Minibinder design against a bacterial glutathione S-transferase

The starting design is a 94-residue helical minibinder that sits against a glutathione S-transferase from Pseudomonadota, with three helices touching the target. All structures and binding effects here are computed, and none is measured.

Target: MITESLPILYSFRRCPYAMRARLAIAAAGLQVQLREIVLRNKPAHLLAISPKGTVPVLMVSEHHVIEQSLDIMYWALGQSDPQQLLPSDTAVLSALIEANDGPFKMHLDRYKYPPRYPEEHGDLSPEAFSVLHRQKGAQYLLNLEQRLAQHDYLLGSTLSMADFALAPFVRQFAHTDIDWFKAQDWPHLWQWLQRFLNSKPFAQVMHKYPAWQEQDEVTLFPPPIP

Starting design: MFSSLSRSDVSDLRYLEDNLVNALRSGDSSDLSDILEDLDEFDYFLNNPGDPEYAADLFDYFYNIFIKYFNADTPDSRKVRRRLLRLFRKWRRR

Structure prediction before any mutation:
């Protein structure tokens, strides 16, 4: 396939939503033109196809732009799903993602970065505010622990889209205070997270690319096998 | 605290904050050059008619995260630490 005809993915390496997109694209056996961005110098083409200017954004073709990470995942796995990551019944998948992207993400943001929410602290110190939201986020994580006590992966005995959709966010929660996270009685969640962090898919999406510039040669993601 | 910023600038700043905070907590030496770039980009967004005391407090907050997760004394980690202290002092003096 001519590389200039491949879909274009605008991405940030560490963005968990962009990680979802890259995880699904690689798992689908697809390649894209990867464009790593810098916020202070967003490419004009990104702003032209997606005026909100957030990532990830996938341009499949001139008239087909996908602006939501979950929709990019479904698109990629809809093209090809050799690892059978899409479940036949999506009800549990959808419920897990909705809870992750809604209330869990809200608590994660407040836990990891209290200074963004000064109007919400009231009489709490930033540390106490952080701990409050850690406790609320932990309720969701206990639900994930209980699922993982039954099977190695969130939807069953094998990897699915749910694992890739949630792991980037659970990683952020864990890394906010790793000693506290390890101290929780969550052995199955911990094992699941470590399996993800030590996996080839994770290493592949965390590979560092320079910020894209218009004169650059095409960057392929995943990179071609030498 | 960022009331003078446009809606688009506020969205960009929040996105940058997420990336910076995540990198500062990574403990991964491969993130050190990204942290430097993100600190400079964050400082750029703060140079609106912002709040110098608040900005100084933010760079102090970032410094305290950084030293918790990046405690190895390497040339790259020293470069990030010095950048954080310089940015803190810059805003504290205003």
């Amino acid at each position: 396939m001519i590389t200039e005809s491949l879909p274009i993915l605008y991405s940030f390496r560490r963005c968990p939503y962009a990680m979802r997109a890259r995880l699904a694209i690689a798992a689908a056996g697809l390649q894209v033109q990867l464009r790593e961005i810098v916020l202070r110098n967003k490419p004009a083409h990104l702003l032209a196809i997606s005026p909100k200017g957030t990532v990830p954004v996938l341009m499949v073709s001139e008239h087909h732009v996908i602006e939501q990470s979950l929709d990019i995942m479904y698109w990629a796995l809809g093209q090809s799903d050799p690892q059978q990551l899409l479940p036949s019944d999506t009800a549990v998948l959808s419920a897990l993602i909705e809870a992750n992207d809604g209330p869990f993400k809200m608590h994660l943001d407040r836990y990891k970065y209290p200074p963004r929410y000064p109007e919400e602290h009231g009489d709490l110190s930033p540390e106490a505010f952080s701990v409050l939201h850690r406790q609320k986020g932990a309720q969701y994580l206990l639900n994930l622990e209980q699922r993982l006590a039954q099977h190695d992966y969130l939807l069953g005995s094998t990897l699915s889209m749910a694992d890739f959709a949630l792991a980037p966010f659970v990683r952020q929660f864990a890394h906010t205070d790793i000693d506290w996270f390890k101290a929780q009685d969550w052995p199955h969640l911990w094992q699941w997270l470590q399996r993800f962090l030590n996996s080839k898919p994770f290493a592949q999406v965390m590979h560092k690319y320079p910020a894209w510039q218009e004169q650059d040669e095409v960057t392929l993601f995943p990179p071609p096998i030498p | 605290m960022f009331s003078s910023l446009s809606r688009s600038d506020v969205s960009d700043l929040r996105y940058l904050e997420d990336n910076l905070v995540n990198a500062l907590r990574s403990g991964d030496s491969s993130d050190l050059s990204d942290i430097l770039e993100d600190l400079d980009e964050f400082d750029y967004f703060l140079n609106n008619p912002g709040d110098p005391e608040y900005a100084a407090d933010l760079f102090d907050y970032f410094y305290n995260i950084f030293i918790k997760y990046f405690n190895a004394d390497t040339p790259d980690s020293r470069k990030v630490r010095r950048r954080l202290l310089r940015l803190f002092r810059k805003w504290r003096r205003r």

Helix 1 runs past the target's Phe12, Arg14, Lys112, Tyr113 and Arg116. Helix 2 presents acidic side chains to the target's Arg13, Arg14 and Lys208 and also reaches Leu39 and Arg40. Helix 3 lays hydrophobic residues on the target's Tyr113 and Pro115. Every swap is in the binder, and each mutant is made from and compared with the parent, the best design so far.

1. For predicted binding, asparagine 19 to serine with valine 21 to phenylalanine is strongly detrimental. In the parent, Asn19 makes a backbone hydrogen bond with the target's Arg14, and Val21 rests on its Lys112 and Tyr113. The mutant has no reliable pose. A phenyl ring may crowd the valine's space, but either swap could be responsible.

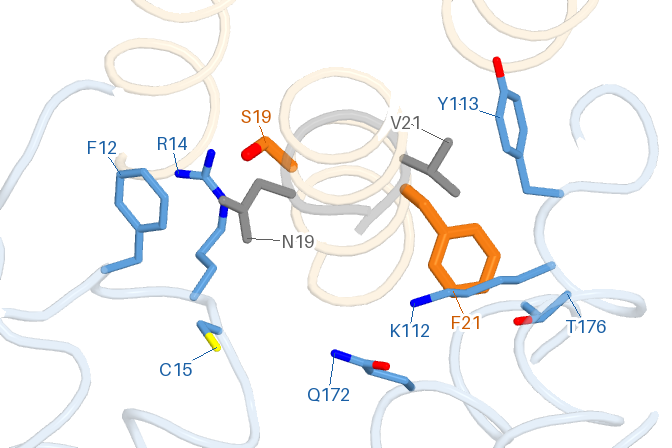
Valine 21 to phenylalanine and asparagine 19 to serine are overlaid on the parent's pose near the target's Arg14, Lys112 and Tyr113, with old side chains gray, new ones orange and target residues blue. Dashes in these pictures mark polar contacts in a single prediction; only those that persist from model to model count as bonds in the text.

2. Leucine 16 to tyrosine with glutamate 17 to valine is predicted to weaken binding greatly. Leu16 only grazes the target's Leu39, whereas Glu17 lies against its Tyr113 and forms a salt bridge with Arg116. Valine cannot supply that charge, which may be why no convincing complex emerges.

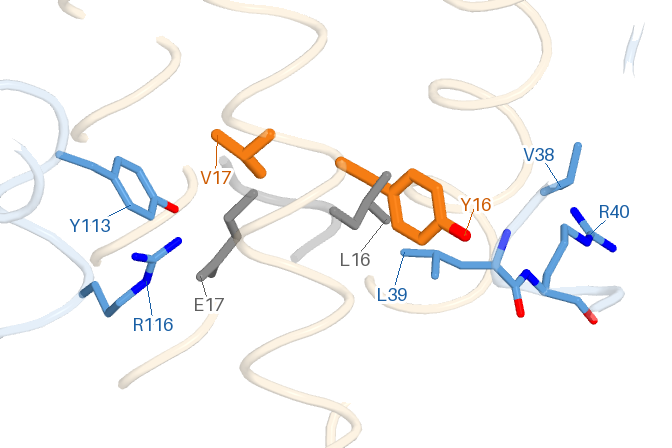
Glutamate 17 to valine and leucine 16 to tyrosine are overlaid on the parent's pose by the target's Leu39, Tyr113 and Arg116.

3. Carrying serine 4 to valine and arginine 25 to glutamate, the modelled complex appears far less stable than the parent's. Ser4, in a loop, has no lasting contact. Arg25 donates a hydrogen bond to the backbone of the target's Lys112 and leans on Thr176. Glutamate is shorter and cannot be that donor, a plausible cost, though the mutant's placement is too uncertain to check.

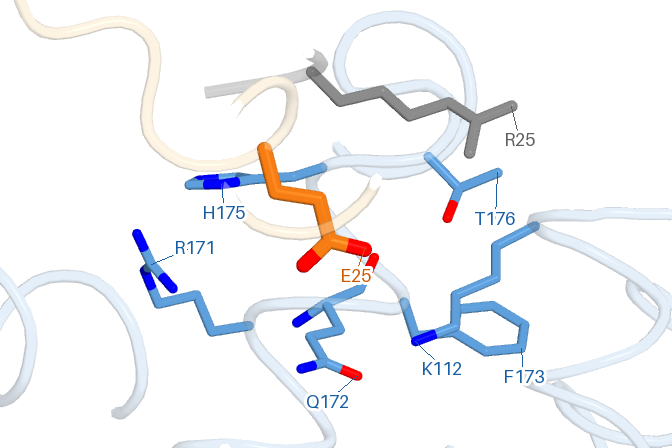
Arginine 25 to glutamate is overlaid on the parent's pose near the target's Lys112, His175 and Thr176.

4. Glutamate 41 to tyrosine with phenylalanine 62 to tyrosine is very harmful to predicted binding. Glu41 hydrogen-bonds to the backbone of the target's Leu39 and Arg40, and Phe62 touches its Tyr113. The mutant does not settle into a pose. A ring may fit poorly against that backbone, or the added hydroxyl at 62 may disturb packing.

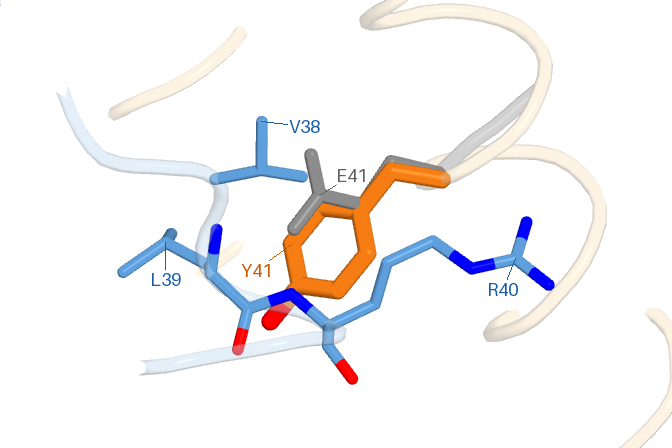
Glutamate 41 to tyrosine is overlaid on the parent's pose beside the target's Val38, Leu39 and Arg40.

5. Methionine 1 to phenylalanine with alanine 23 to glycine is computed to weaken binding sharply. Met1 has no consistent contact, Ala23 just brushes the target's Arg14, and the mutant cannot be placed reliably. The contacts explain little, though glycine could loosen helix 1.

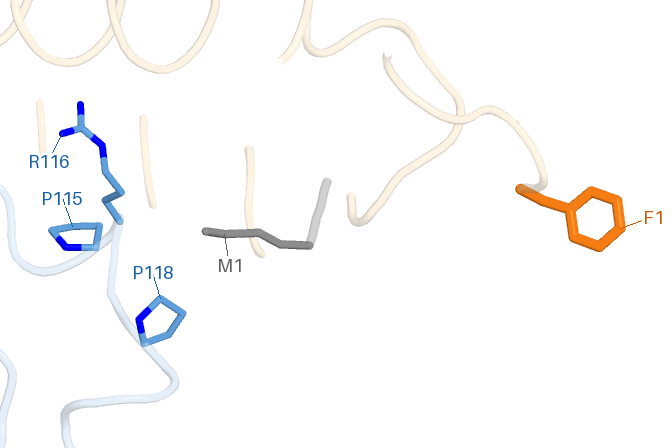
Methionine 1 to phenylalanine is overlaid on the parent's pose near the target's Pro115, Arg116 and Pro118.

6. With glutamate 17 to lysine and aspartate 38 to tyrosine, the predicted complex looks much less stable. Glu17 pairs with the target's Arg116, and Asp38 with its Arg14. Removing both acids and adding a positive charge probably suits this basic surface badly, and no dependable pose results.

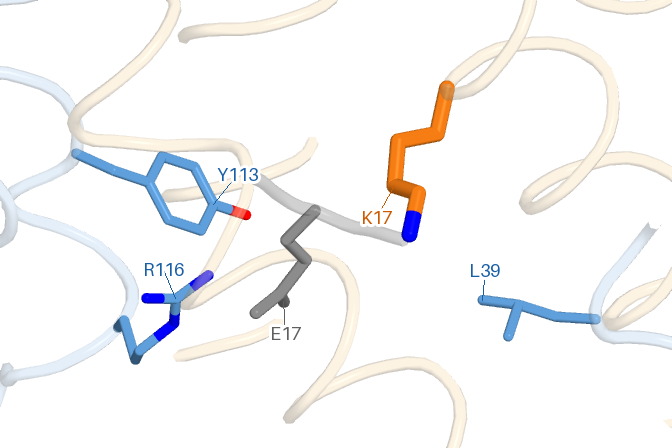
Glutamate 17 to lysine is overlaid on the parent's pose by the target's Tyr113 and Arg116.

7. Asparagine 19 to isoleucine with valine 21 to glutamate is highly unfavorable for modelled binding, and leaves the pose unresolved. Position 19, beside the target's Arg14, loses its polar side chain, while a charge replaces the nonpolar contact with the target's Lys112 and Tyr113. Together with mutant 1, this hints that position 21 prefers something small and hydrophobic.

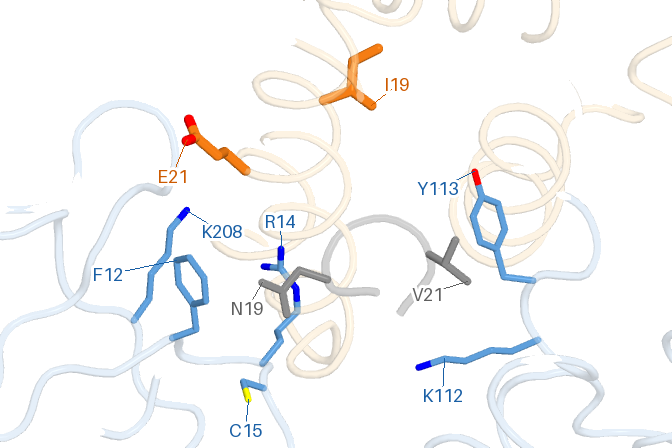
Valine 21 to glutamate and asparagine 19 to isoleucine are overlaid on the parent's pose near the target's Arg14, Lys112 and Tyr113.

8. Alanine 23 to leucine with phenylalanine 62 to leucine is predicted to weaken binding severely. The swaps add bulk beside the target's Arg14 and remove the ring that meets its Tyr113. Either could matter, and there is no trustworthy pose to tell them apart.

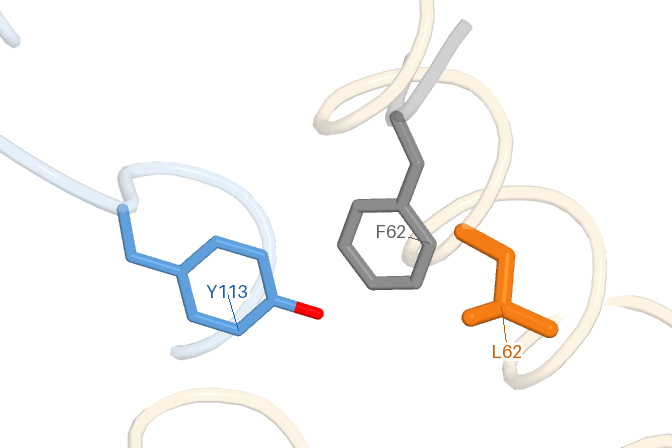
Phenylalanine 62 to leucine is overlaid on the parent's pose beside the target's Tyr113.

9. Carrying asparagine 22 to aspartate and glutamate 41 to glutamine, the modelled complex appears more stable. Asn22, on helix 1, hydrogen-bonds to the target's Lys112 and touches Gln172; Asp22 instead forms salt bridges with its Arg14 and Arg171. Gln41, on helix 2, keeps the hydrogen bonds to the target's Leu39 and Arg40 backbone and now lies against Val38 and Arg40. The binder's Asp18 also gains a salt bridge to the target's Lys112, which Val21 no longer touches. An acid between two arginines is a likely source of the gain, but the swaps are not tested separately. This mutant becomes the parent.

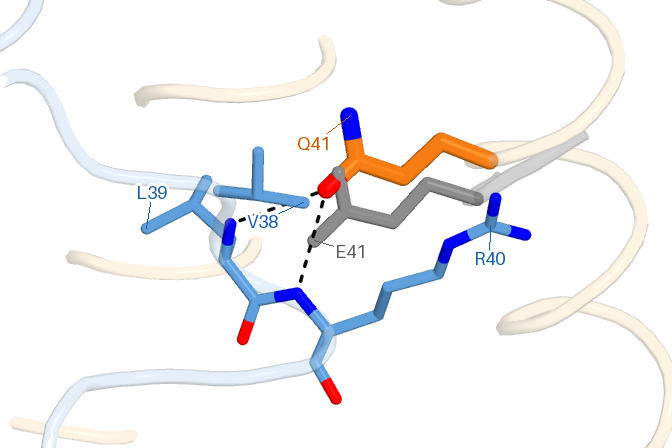
Glutamate 41 to glutamine is shown with the target's Val38, Leu39 and Arg40.

10. For expected binding, arginine 14 to glutamate with tyrosine 69 to asparagine is strongly detrimental. The binder's Arg14 lies against the target's Arg116 and makes a backbone hydrogen bond with it despite their like charges. Glu14 still touches Arg116, but loses that bond and forms no salt bridge. Asn69 gives up the tyrosine's hydrogen bond to the target's Thr176 backbone. The lost bonds may outweigh any relief of repulsion.

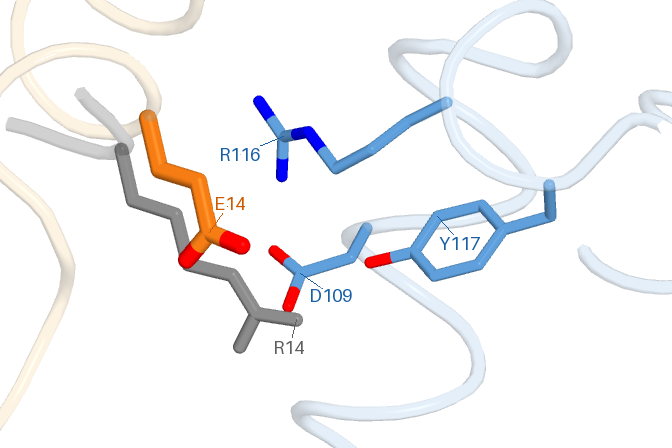
Arginine 14 to glutamate is shown with the target's Asp109, Arg116 and Tyr117.

11. Serine 26 to threonine with asparagine 71 to proline is predicted to strengthen binding. Ser26, on helix 1, grazes the target's Arg14, and Thr26 also brushes its Arg171 and His175. Position 71, in a loop, stays clear of the target, and the binder's Tyr15 loses contact with the target's Val55. These contacts hardly explain the gain, though proline may stiffen the loop. Both swaps are carried forward in the new parent.

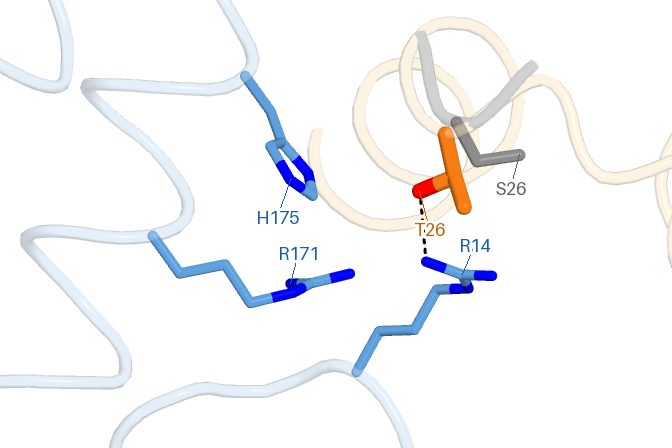
Serine 26 to threonine is shown with the target's Arg14, Arg171 and His175.

12. With methionine 1 to asparagine and aspartate 31 to glutamate, the computed complex appears about as stable as the parent's. Asn1 drops the contact that Met1 now makes with the target's Pro118. Glu31 keeps the salt bridges to the target's Arg13 and Arg14 but loses the one to Lys208, so either acid seems to serve. The parent is retained.

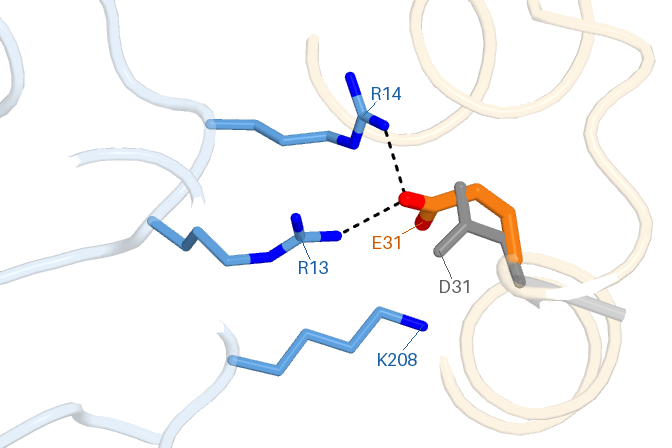
Aspartate 31 to glutamate is shown with the target's Arg13, Arg14 and Lys208.

13. Asparagine 19 to serine with arginine 25 to glutamate is detrimental to predicted binding. Ser19 touches the target's Phe12 and Arg14 just as Asn19 does. Glu25 trades the backbone hydrogen bond to the target's Lys112 for a salt bridge with that lysine, and leaves Thr176. The binder's Asp18 turns to the target's Tyr113 and loses its salt bridges to Lys112 and Arg116, so the new charge pair may come at the expense of existing ones.

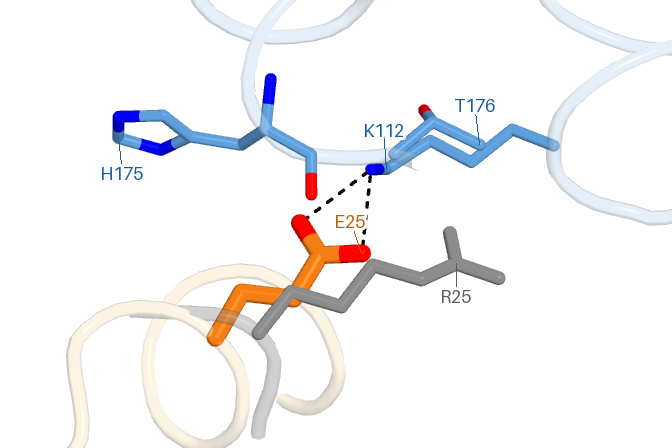
Arginine 25 to glutamate is shown with the target's Lys112, His175 and Thr176.

14. Arginine 25 to serine with phenylalanine 62 to valine is predicted to weaken binding greatly. Ser25 still touches the target's His175 but reaches neither the Lys112 backbone nor Thr176. Val62 loses the target's Tyr113, and the binder's Leu58 leaves Pro115. New contacts elsewhere apparently cannot make up for the shortened side chains.

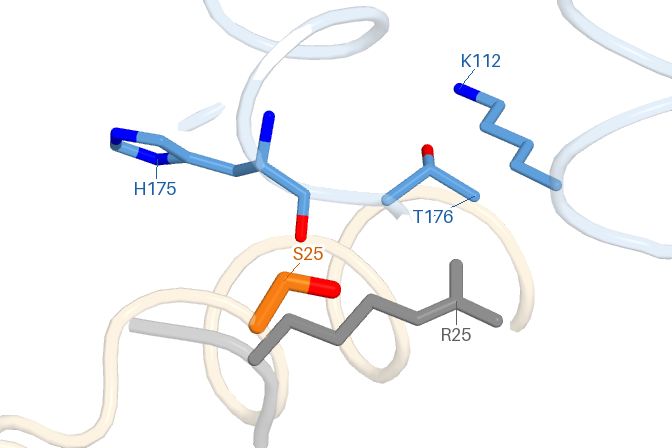
Arginine 25 to serine is shown with the target's Lys112, His175 and Thr176.

15. Carrying alanine 23 to aspartate and tyrosine 61 to isoleucine, the modelled complex appears far less stable. In the parent, Ala23 sits against the target's Arg14, and Tyr61 covers its Tyr113 and Pro115. The mutant has no clear pose. Aspartate may fit poorly even beside an arginine, or isoleucine may fail to replace the ring's flat face.

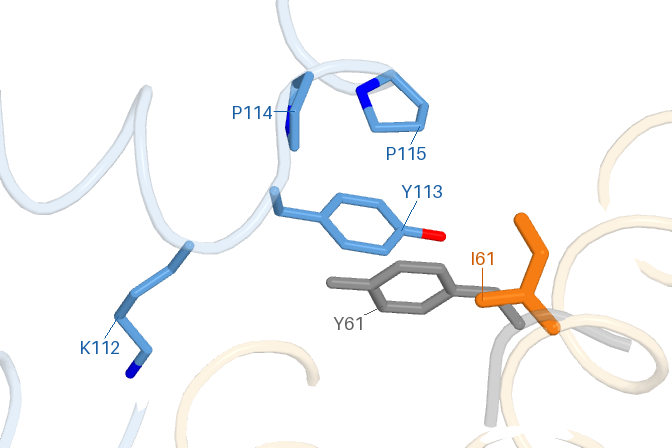
Tyrosine 61 to isoleucine is shown with the target's Tyr113, Pro114 and Pro115.

16. Arginine 14 to glutamate with aspartate 18 to glutamate is very unfavorable for predicted binding. Glu14 again touches the target's Arg116 without the backbone hydrogen bond, and loses a bond to Tyr117 too. Asp18 bridges the target's Lys112 and Arg116, but the longer Glu18 pairs with Lys105 and approaches the like-charged Asp109. Reach seems to matter here as well as charge.

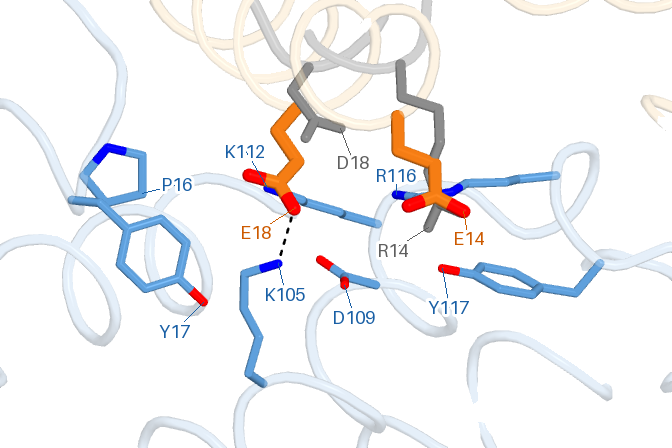
Aspartate 18 to glutamate and arginine 14 to glutamate are shown with the target's Lys105, Asp109, Lys112, Arg116 and Tyr117.

The best design is mutant 11, which combines Asp22, Thr26, Gln41 and Pro71. It is predicted to bind far better than the starting design, with a confidently modelled interface.

Final design: MFSSLSRSDVSDLRYLEDNLVDALRTGDSSDLSDILEDLDQFDYFLNNPGDPEYAADLFDYFYNIFIKYFPADTPDSRKVRRRLLRLFRKWRRR

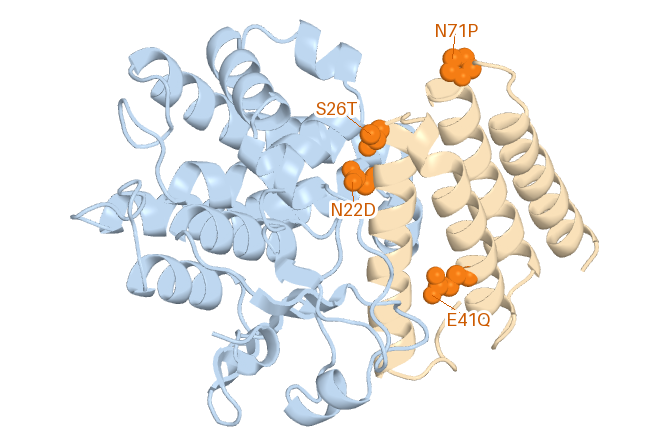
The final complex is shown with the target pale blue, the binder pale orange and side chains that differ from the start as orange spheres.

The predictions favor a binder that meets this target's basic residues with well-placed acids: Glu17 and Asp18 for the target's Arg116 and Lys112, Asp22 for its Arg14 and Arg171, and either acid at 31 for its Arg13 and Arg14. They also favor keeping the binder's Arg14 and Arg25 for their hydrogen bonds, and Gln41 against the target's Arg40 backbone. The target's Tyr113 and Pro115 appear to want nonpolar cover from the binder's Val21, Leu58, Tyr61 and Phe62.

Because the swaps come in pairs, preferences at single positions remain inferences. The predictions argue against acids at binder positions 14 and 25, losing the acid at 17, lengthening the one at 18, bulk or charge at 21, a large ring at 41, and replacing Ala23, Tyr61 or Phe62.